# Mutations in a minibinder against MYB21

The target is the transcription factor MYB21 from Triticum, possibly a single domain of it.

Target sequence: MARMMCGRAGEPAVRKGPWTLEEDLILVGYISHHGEGSWDNLARSAGLNRNGKSCRLRWLNYLRPGLRRGSISPEEDMVIRELHSRLGNKWAEIAKHLPGRTDNEVKNYWRTRAKR

Starting minibinder: PPPPTFIVEIDASGGKIEESDVDGLELLIEIGYFPLLGEATKKLEKGAKSFTMELVDPIRPDNALTIKAKVKRDKKKNEVTITVVEIL

All structures here are computed, and calculation rather than measurement decides whether a mutation strengthens binding, weakens it or leaves it alone.

## Glutamate at 12, tyrosine at 34

The binder receives glutamate in place of Ala12, a loop residue that grazes the target's Met1 and Ala2, and tyrosine in place of Phe34, which rests on the target's Pro18 from the first helix.

The design ranks about level with the start, which remains the parent sequence. Glu12 only brushes the target's Arg3, and Tyr34 keeps the proline contact. Either aromatic ring seems able to cover that surface.

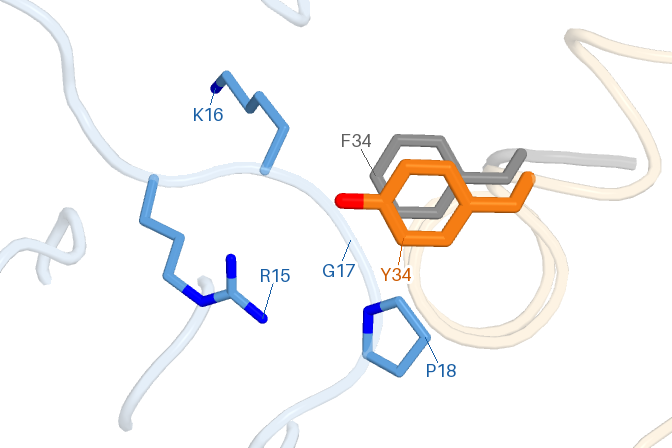
Tyrosine (orange) in place of Phe34 (gray), with the target's Lys16, Gly17 and Pro18 (blue). The close-ups each come from a single predicted structure, whose polar contacts are dashed; the description keeps to bonds found in a majority of the models.

## Tyrosine at 10, leucine at 60

Tyrosine comes in place of Ile10, whose first-strand backbone hydrogen-bonds to the target's Met4, and leucine in place of Arg60. This loop arginine forms a salt bridge with the target's Glu105 and a hydrogen bond to its Asn61 backbone.

Predicted binding holds steady, and neither mutation is kept. Tyr10 touches the target's Ala2 and Met4, while Leu60 lies against its Tyr62, Arg69 and Glu105. Nonpolar contact may compensate for the lost polar bonds.

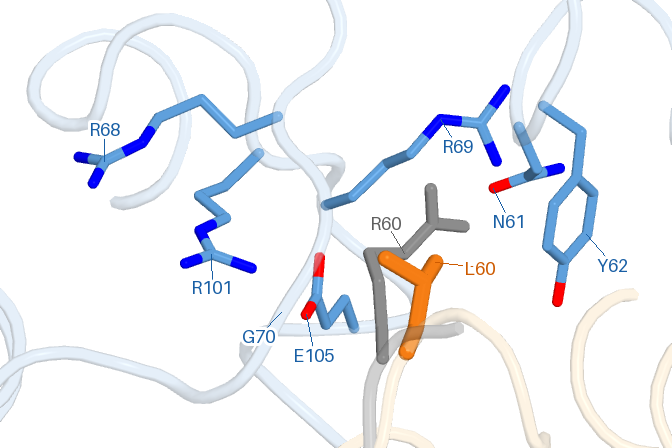
Leucine in place of Arg60, with the target's Asn61, Tyr62, Arg69 and Glu105.

## Isoleucine at 8, tyrosine at 34

This design pairs isoleucine in place of Val8, a first-strand residue lightly touching the target's Met4 and Cys6, with tyrosine in place of Phe34, the partner of the target's Pro18.

The ranking scarcely moves, so the parent sequence stands. Ile8 finds no lasting contact, and Tyr34 again covers the proline with no evident benefit from its hydroxyl.

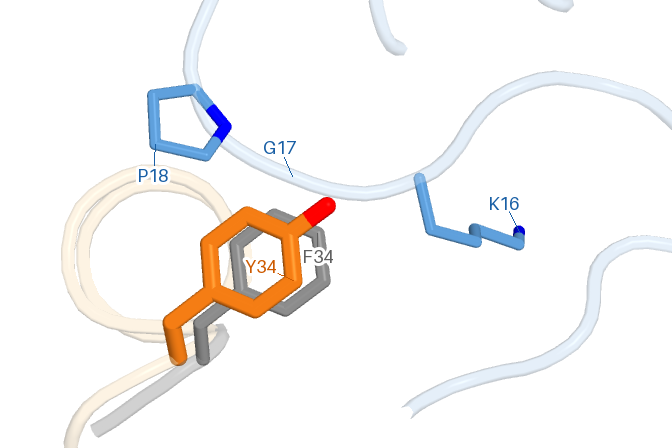
Tyrosine in place of Phe34, beside the target's Lys16, Gly17 and Pro18.

## Leucine at 13, valine at 59

Two loops change, with leucine in place of Ser13, which touches the target's Met1, and valine in place of Ile59. The isoleucine contacts the target's Tyr62 and Arg69 and shares a backbone hydrogen bond with its Gly70.

There is no predicted gain or loss, and both mutations are dropped. Leu13 hardly reaches the methionine. The shorter Val59 gives up the tyrosine but retains the arginine contact and backbone bond, which may be what matters most here.

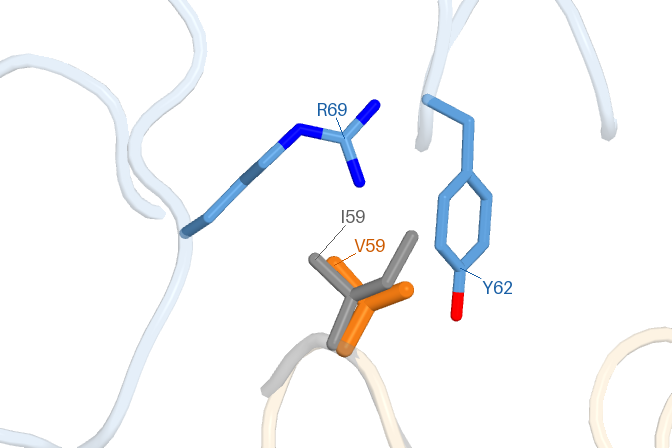
Valine in place of Ile59, with the target's Tyr62 and Arg69.

## Tyrosine at 27, alanine at 43

The first helix takes tyrosine in place of Leu27, which sits against the target's Leu57, Asn61 and Tyr62, and alanine in place of Lys43, which has no stable target contact.

The design ranks higher and becomes the parent sequence. Tyr27 meets the target's Leu57 and Asn61, while Ala43 stays clear. A broad ring may suit this partly polar helical surface better than leucine, although alanine could contribute by favoring the binder's helix.

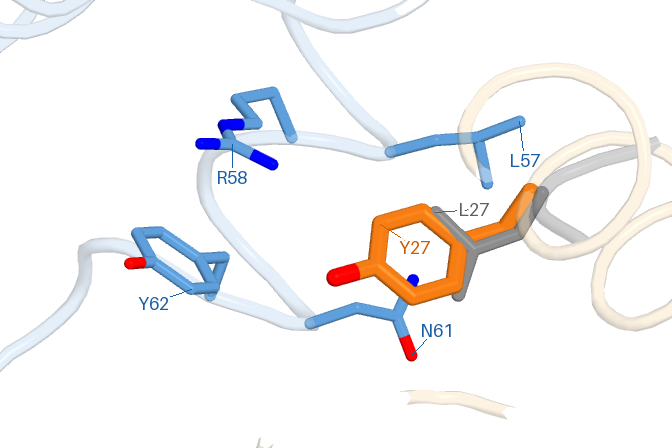
Tyrosine in place of Leu27, with the target's Leu57, Arg58, Asn61 and Tyr62.

## Isoleucine at 8, tyrosine at 73

Here the binder has isoleucine in place of Val8, whose backbone now bonds to the target's Met5, and tyrosine in place of Arg73, a third-strand residue away from the interface.

It ranks alongside the parent sequence and is set aside. Ile8 preserves the backbone bond and adds contact with the target's Cys6, apparently to little effect. Tyr73 finds no partner.

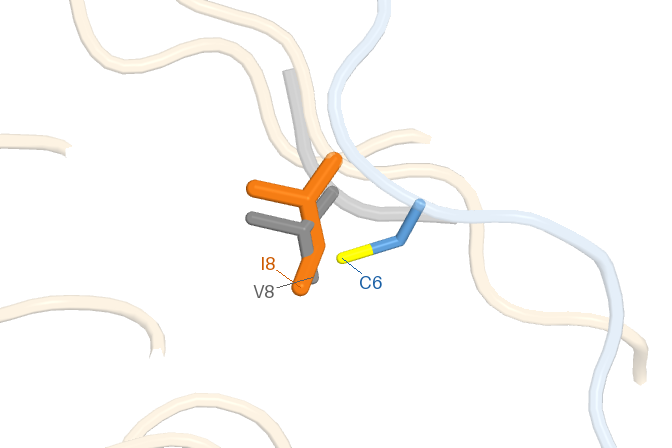
Isoleucine in place of Val8, near the target's Cys6.

## Lysine at 26, alanine at 27

The first helix receives lysine in place of Glu26, which forms a salt bridge with the target's Lys53, and alanine in place of Tyr27, which lies on the target's Leu57 and Asn61.

A large predicted loss follows, and the design is discarded. The complex cannot be modelled reliably, so the new contacts are unknown. Plausibly, lysine turns attraction into repulsion while alanine removes a packing surface, but their shares cannot be separated.

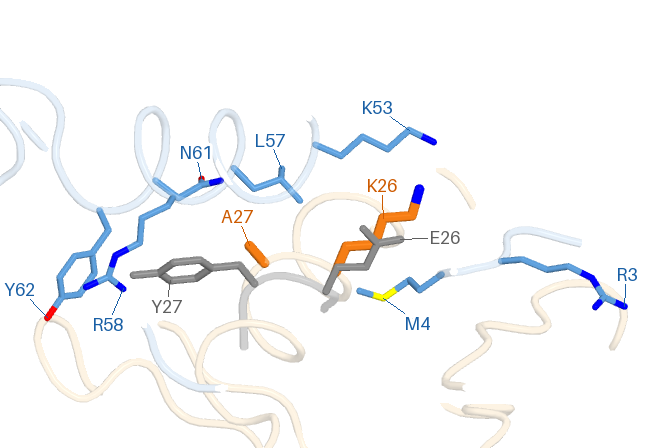
Lysine in place of Glu26 and alanine in place of Tyr27, with the target's Lys53, Leu57 and Asn61.

## Isoleucine at 8, threonine at 58

Isoleucine in place of Val8, the backbone partner of the target's Met5, is combined with threonine in place of Pro58, a loop residue without a regular target contact.

The result is a predicted gain, and both mutations enter the parent sequence. Ile8 keeps the backbone bond and leans on the methionine, while Thr58 grazes the target's Tyr62. Since earlier designs with Ile8 ranked level, threonine is the likelier contributor, perhaps by letting the loop adjust, though it is not tested alone.

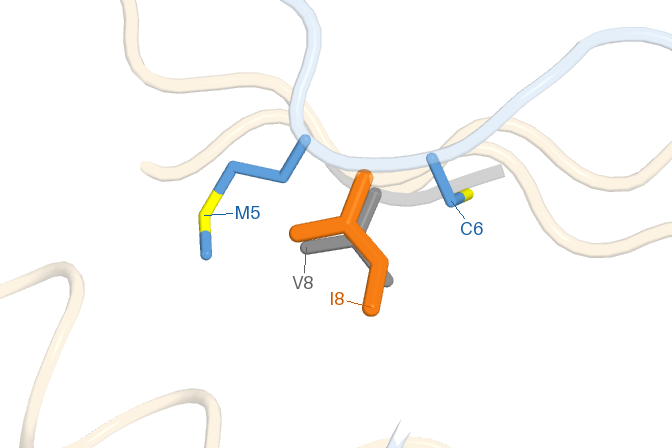
Isoleucine in place of Val8, with the target's Met5 and Cys6.

## Leucine at 27, asparagine at 60

Leucine returns in place of Tyr27, over the target's Leu57 and Asn61, together with asparagine in place of Arg60, the salt-bridge partner of the target's Glu105.

This design ranks lower and is not kept. Leu27 regains its original contacts, and Asn60 hydrogen-bonds to the target's Glu105 and Gly70 backbone. Because an earlier design tolerated losing the salt bridge, suspicion falls on the missing aromatic ring, though asparagine may also pack less well than arginine or leucine.

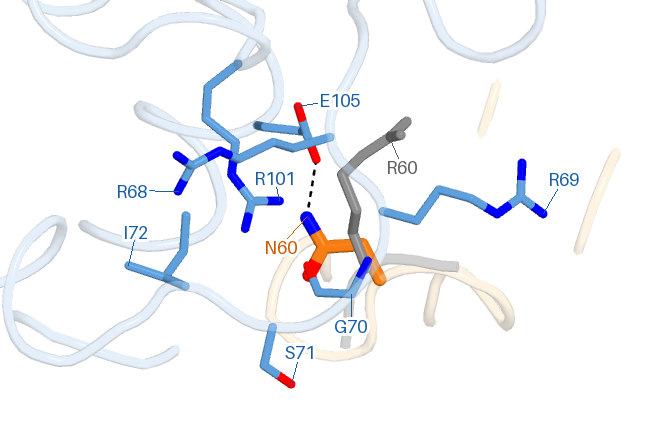
Asparagine in place of Arg60, with the target's Arg69, Gly70 and Glu105.

## Alanine at 31, asparagine at 32

The first helix takes alanine in place of Ile31, which only skims the target's Pro18, and asparagine in place of Gly32, which makes no persistent contact.

Together they bring a predicted gain, making this the parent sequence. Their own contacts are unchanged and do not explain it. Elsewhere, the binder's Asp62 and Asn63 gain hydrogen bonds through their backbones to the target's Tyr109 and Asn108, respectively, so the effect may be indirect.

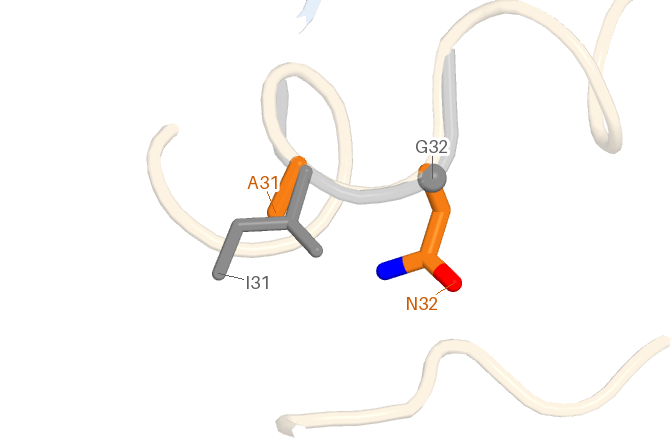
Alanine in place of Ile31 and asparagine in place of Gly32, with no target residue close enough to draw.

## Alanine at 8, leucine at 61

The mutations are alanine in place of Ile8, which has no firm target contact in the current model, and leucine in place of Pro61, a loop residue nestled against the target's Gly70.

The design ranks far lower and is rejected. Ala8 brushes the target's Met4 and Met5, while Leu61 leaves the glycine and only grazes the target's Ser71. Proline's rigid ring may hold the loop in a fitting shape, although shrinking residue 8 could also disturb the binder's fold.

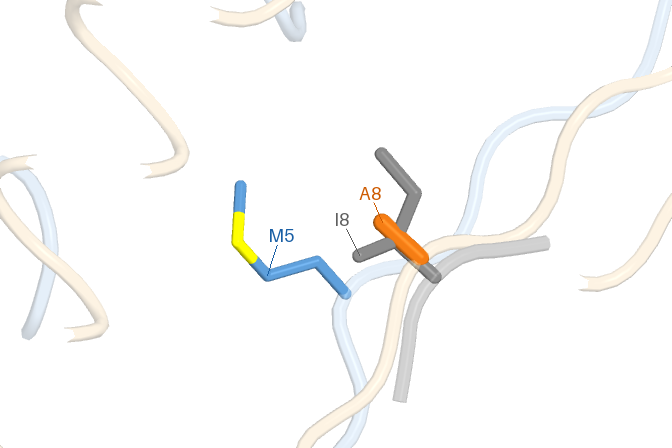
Alanine in place of Ile8, near the target's Met5.

## Arginine at 26, methionine at 87

This design carries arginine in place of Glu26, the charge partner of the target's Lys53, and methionine in place of Ile87, which meets the target's Arg111 from the fourth strand.

A predicted loss leaves the parent sequence unchanged. Arg26 touches the target's Met4 and Lys53, bringing like charges together, and Met87 nearly loses the arginine. Both repulsion and looser packing could contribute.

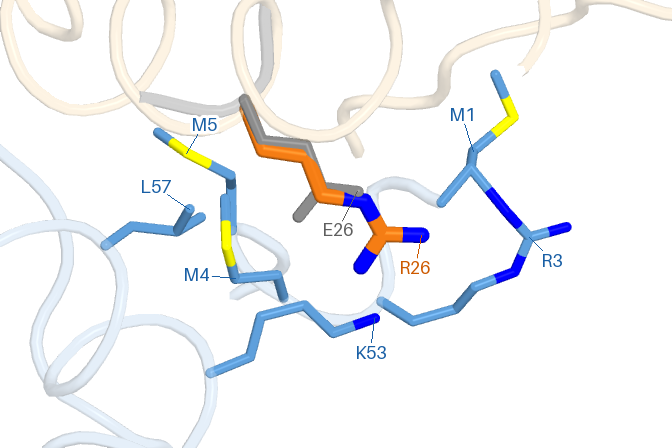
Arginine in place of Glu26, with the target's Met4, Lys53 and Leu57.

## Glutamine at 26, alanine at 61

Glutamine in place of Glu26, which pairs with the target's Lys53, accompanies alanine in place of Pro61, which rests on the target's Gly70.

The predicted loss is large, and neither is retained. Gln26 hydrogen-bonds to the lysine but offers no opposing charge, and Ala61 makes only glancing contact with the target's Gly70 and Ser71. The binder's Glu30 also loses its bonds to the target's Trp19 and Arg50. Helix and loop may both be less well seated.

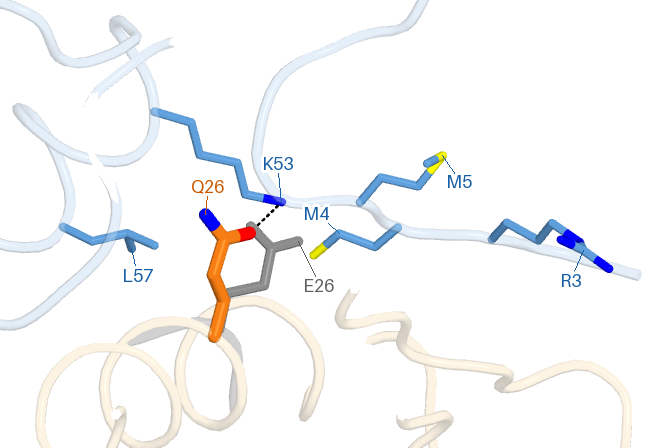
Glutamine in place of Glu26, with the target's Met4, Lys53 and Leu57.

## Tryptophan at 19, alanine at 61

The binder takes tryptophan in place of Glu19, a first-helix residue with no settled target contact, and alanine in place of Pro61, the neighbor of the target's Gly70.

It ranks far below the parent sequence and is dropped. Trp19 remains unengaged, Ala61 scarcely meets the target, and the binder's Asn63 loses its backbone bond to the target's Asn108. With Glu26 intact this time, the missing proline becomes the more probable cause.

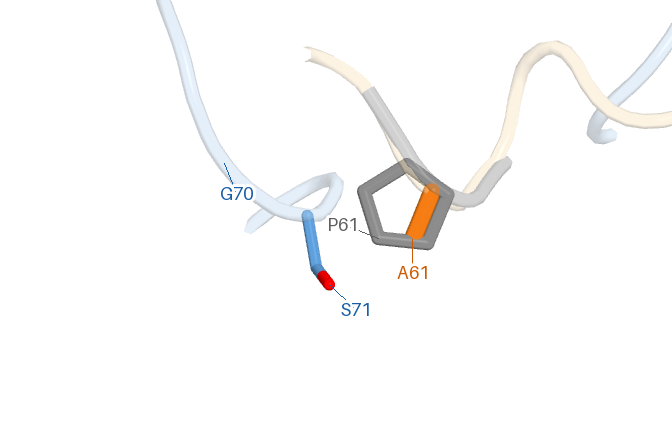
Alanine in place of Pro61, with the target's Gly70 and Ser71.

## Tyrosine at 9, aspartate at 27

Tyrosine comes in place of Glu9, a first-strand residue without a target partner, and aspartate in place of Tyr27, which covers the target's Leu57 and Asn61.

This pair gives a large predicted loss and goes no further. Tyr9 reaches the target's Met4, while Asp27 touches the leucine and hydrogen-bonds to the asparagine. A small carboxylate is costly to strip of water and probably replaces the ring poorly, even with that bond.

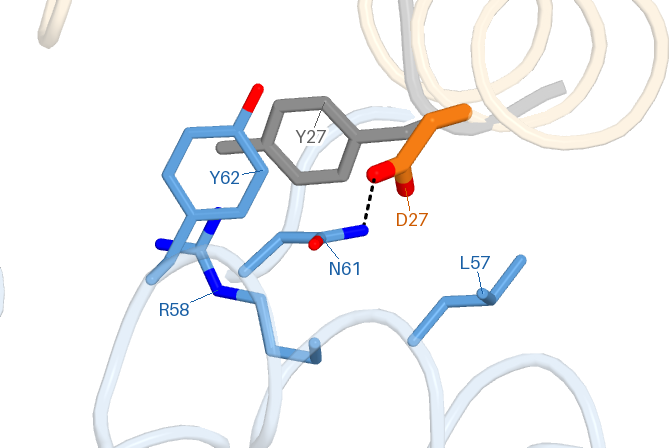
Aspartate in place of Tyr27, with the target's Leu57, Arg58, Asn61 and Tyr62.

## Asparagine at 62, serine at 64

The loop receives asparagine in place of Asp62, which contacts the target's Ile72 and Tyr109 and hydrogen-bonds to their backbones. It also takes serine in place of Ala64, which brushes the target's Asn108 and Thr112.

The design ranks lower, so the parent sequence stays. Both new residues reproduce the old contacts, leaving the drop unexplained. One possibility is that a charged aspartate accepts a stronger hydrogen bond than a neutral amide.

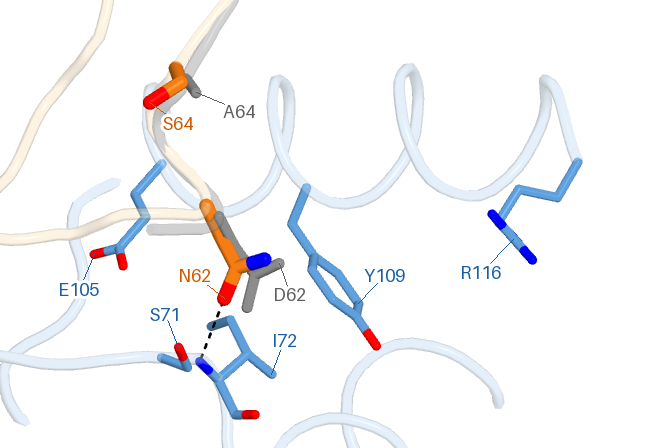
Asparagine in place of Asp62 and serine in place of Ala64, with the target's Ser71, Ile72 and Tyr109.

## Aspartate at 26, serine at 62

The design has aspartate in place of Glu26, opposite the target's Lys53, and serine in place of Asp62, against the target's Ile72 and Tyr109.

The outcome is a predicted loss, and neither mutation is adopted. Asp26 retains the salt bridge, while Ser62 keeps the backbone bonds and also touches the target's Glu105. The contacts give no clear cause, but residue 62 has again lost its charge, and aspartate generally suits a helix less well than glutamate.

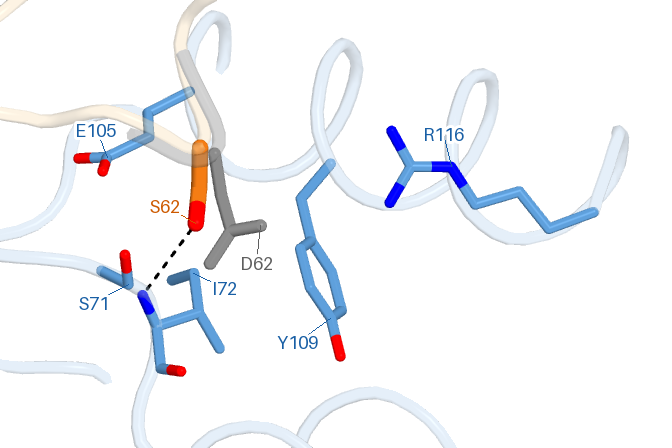
Serine in place of Asp62, with the target's Ile72, Glu105 and Tyr109.

## Leucine at 29, glutamine at 61

Leucine in place of Ile29, a first-helix residue with no consistent target contact, joins glutamine in place of Pro61, which fits against the target's Gly70.

The design ranks much lower and is not retained. Leu29 reaches the target's Met4, but Gln61 only skirts its Gly70 and Ser71. The binder's Asp62 and Asn63 lose their backbone bonds to the target's Tyr109 and Asn108, again suggesting that proline organizes this loop.

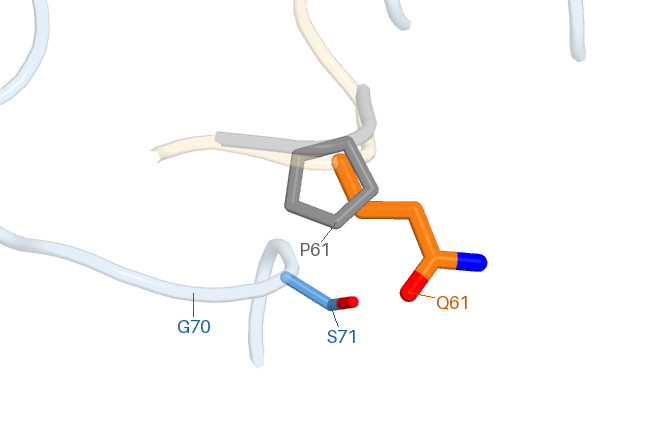
Glutamine in place of Pro61, with the target's Gly70 and Ser71.

## What the predictions favor

The best design is the one that introduces Ala31 and Asn32, and it also carries Ile8, Tyr27, Ala43 and Thr58. It ranks far higher than the start, with a confidently modelled interface.

Final sequence: PPPPTFIIEIDASGGKIEESDVDGLEYLIEANYFPLLGEATKALEKGAKSFTMELVDTIRPDNALTIKAKVKRDKKKNEVTITVVEIL

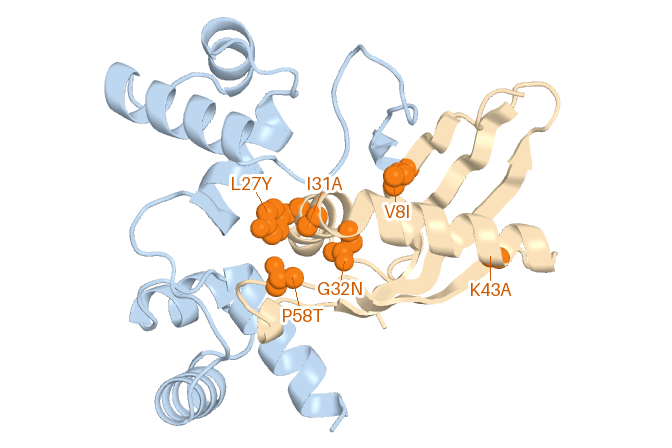
The final complex, with the target pale blue, the binder pale orange and side chains that differ from the start as orange spheres.

The predictions favor an acidic first helix facing the target's basic residues. The binder's Glu26 pairs with the target's Lys53, and designs that reverse or remove this charge rank lower. The binder's Glu18, Asp21, Asp23 and Glu30, never mutated here, form further salt bridges among the target's Lys107, Arg111, Lys53, Arg56 and Arg50. Position 27 does best with tyrosine against the target's Leu57 and Asn61, while position 34 accepts phenylalanine or tyrosine over the target's Pro18.

The binder's loop from 59 to 63 supplies the other main contact. The predictions favor proline at 61 and aspartate at 62, with more latitude at 59 and 60, where valine and leucine are tolerated. Added contacts with the target's N-terminal residues bring no dependable predicted gain.

Because mutations come in pairs, each preference remains an inference. The predictions argue most strongly against replacing Pro61, placing a small or acidic side chain at 27, or giving up the negative charge at 26.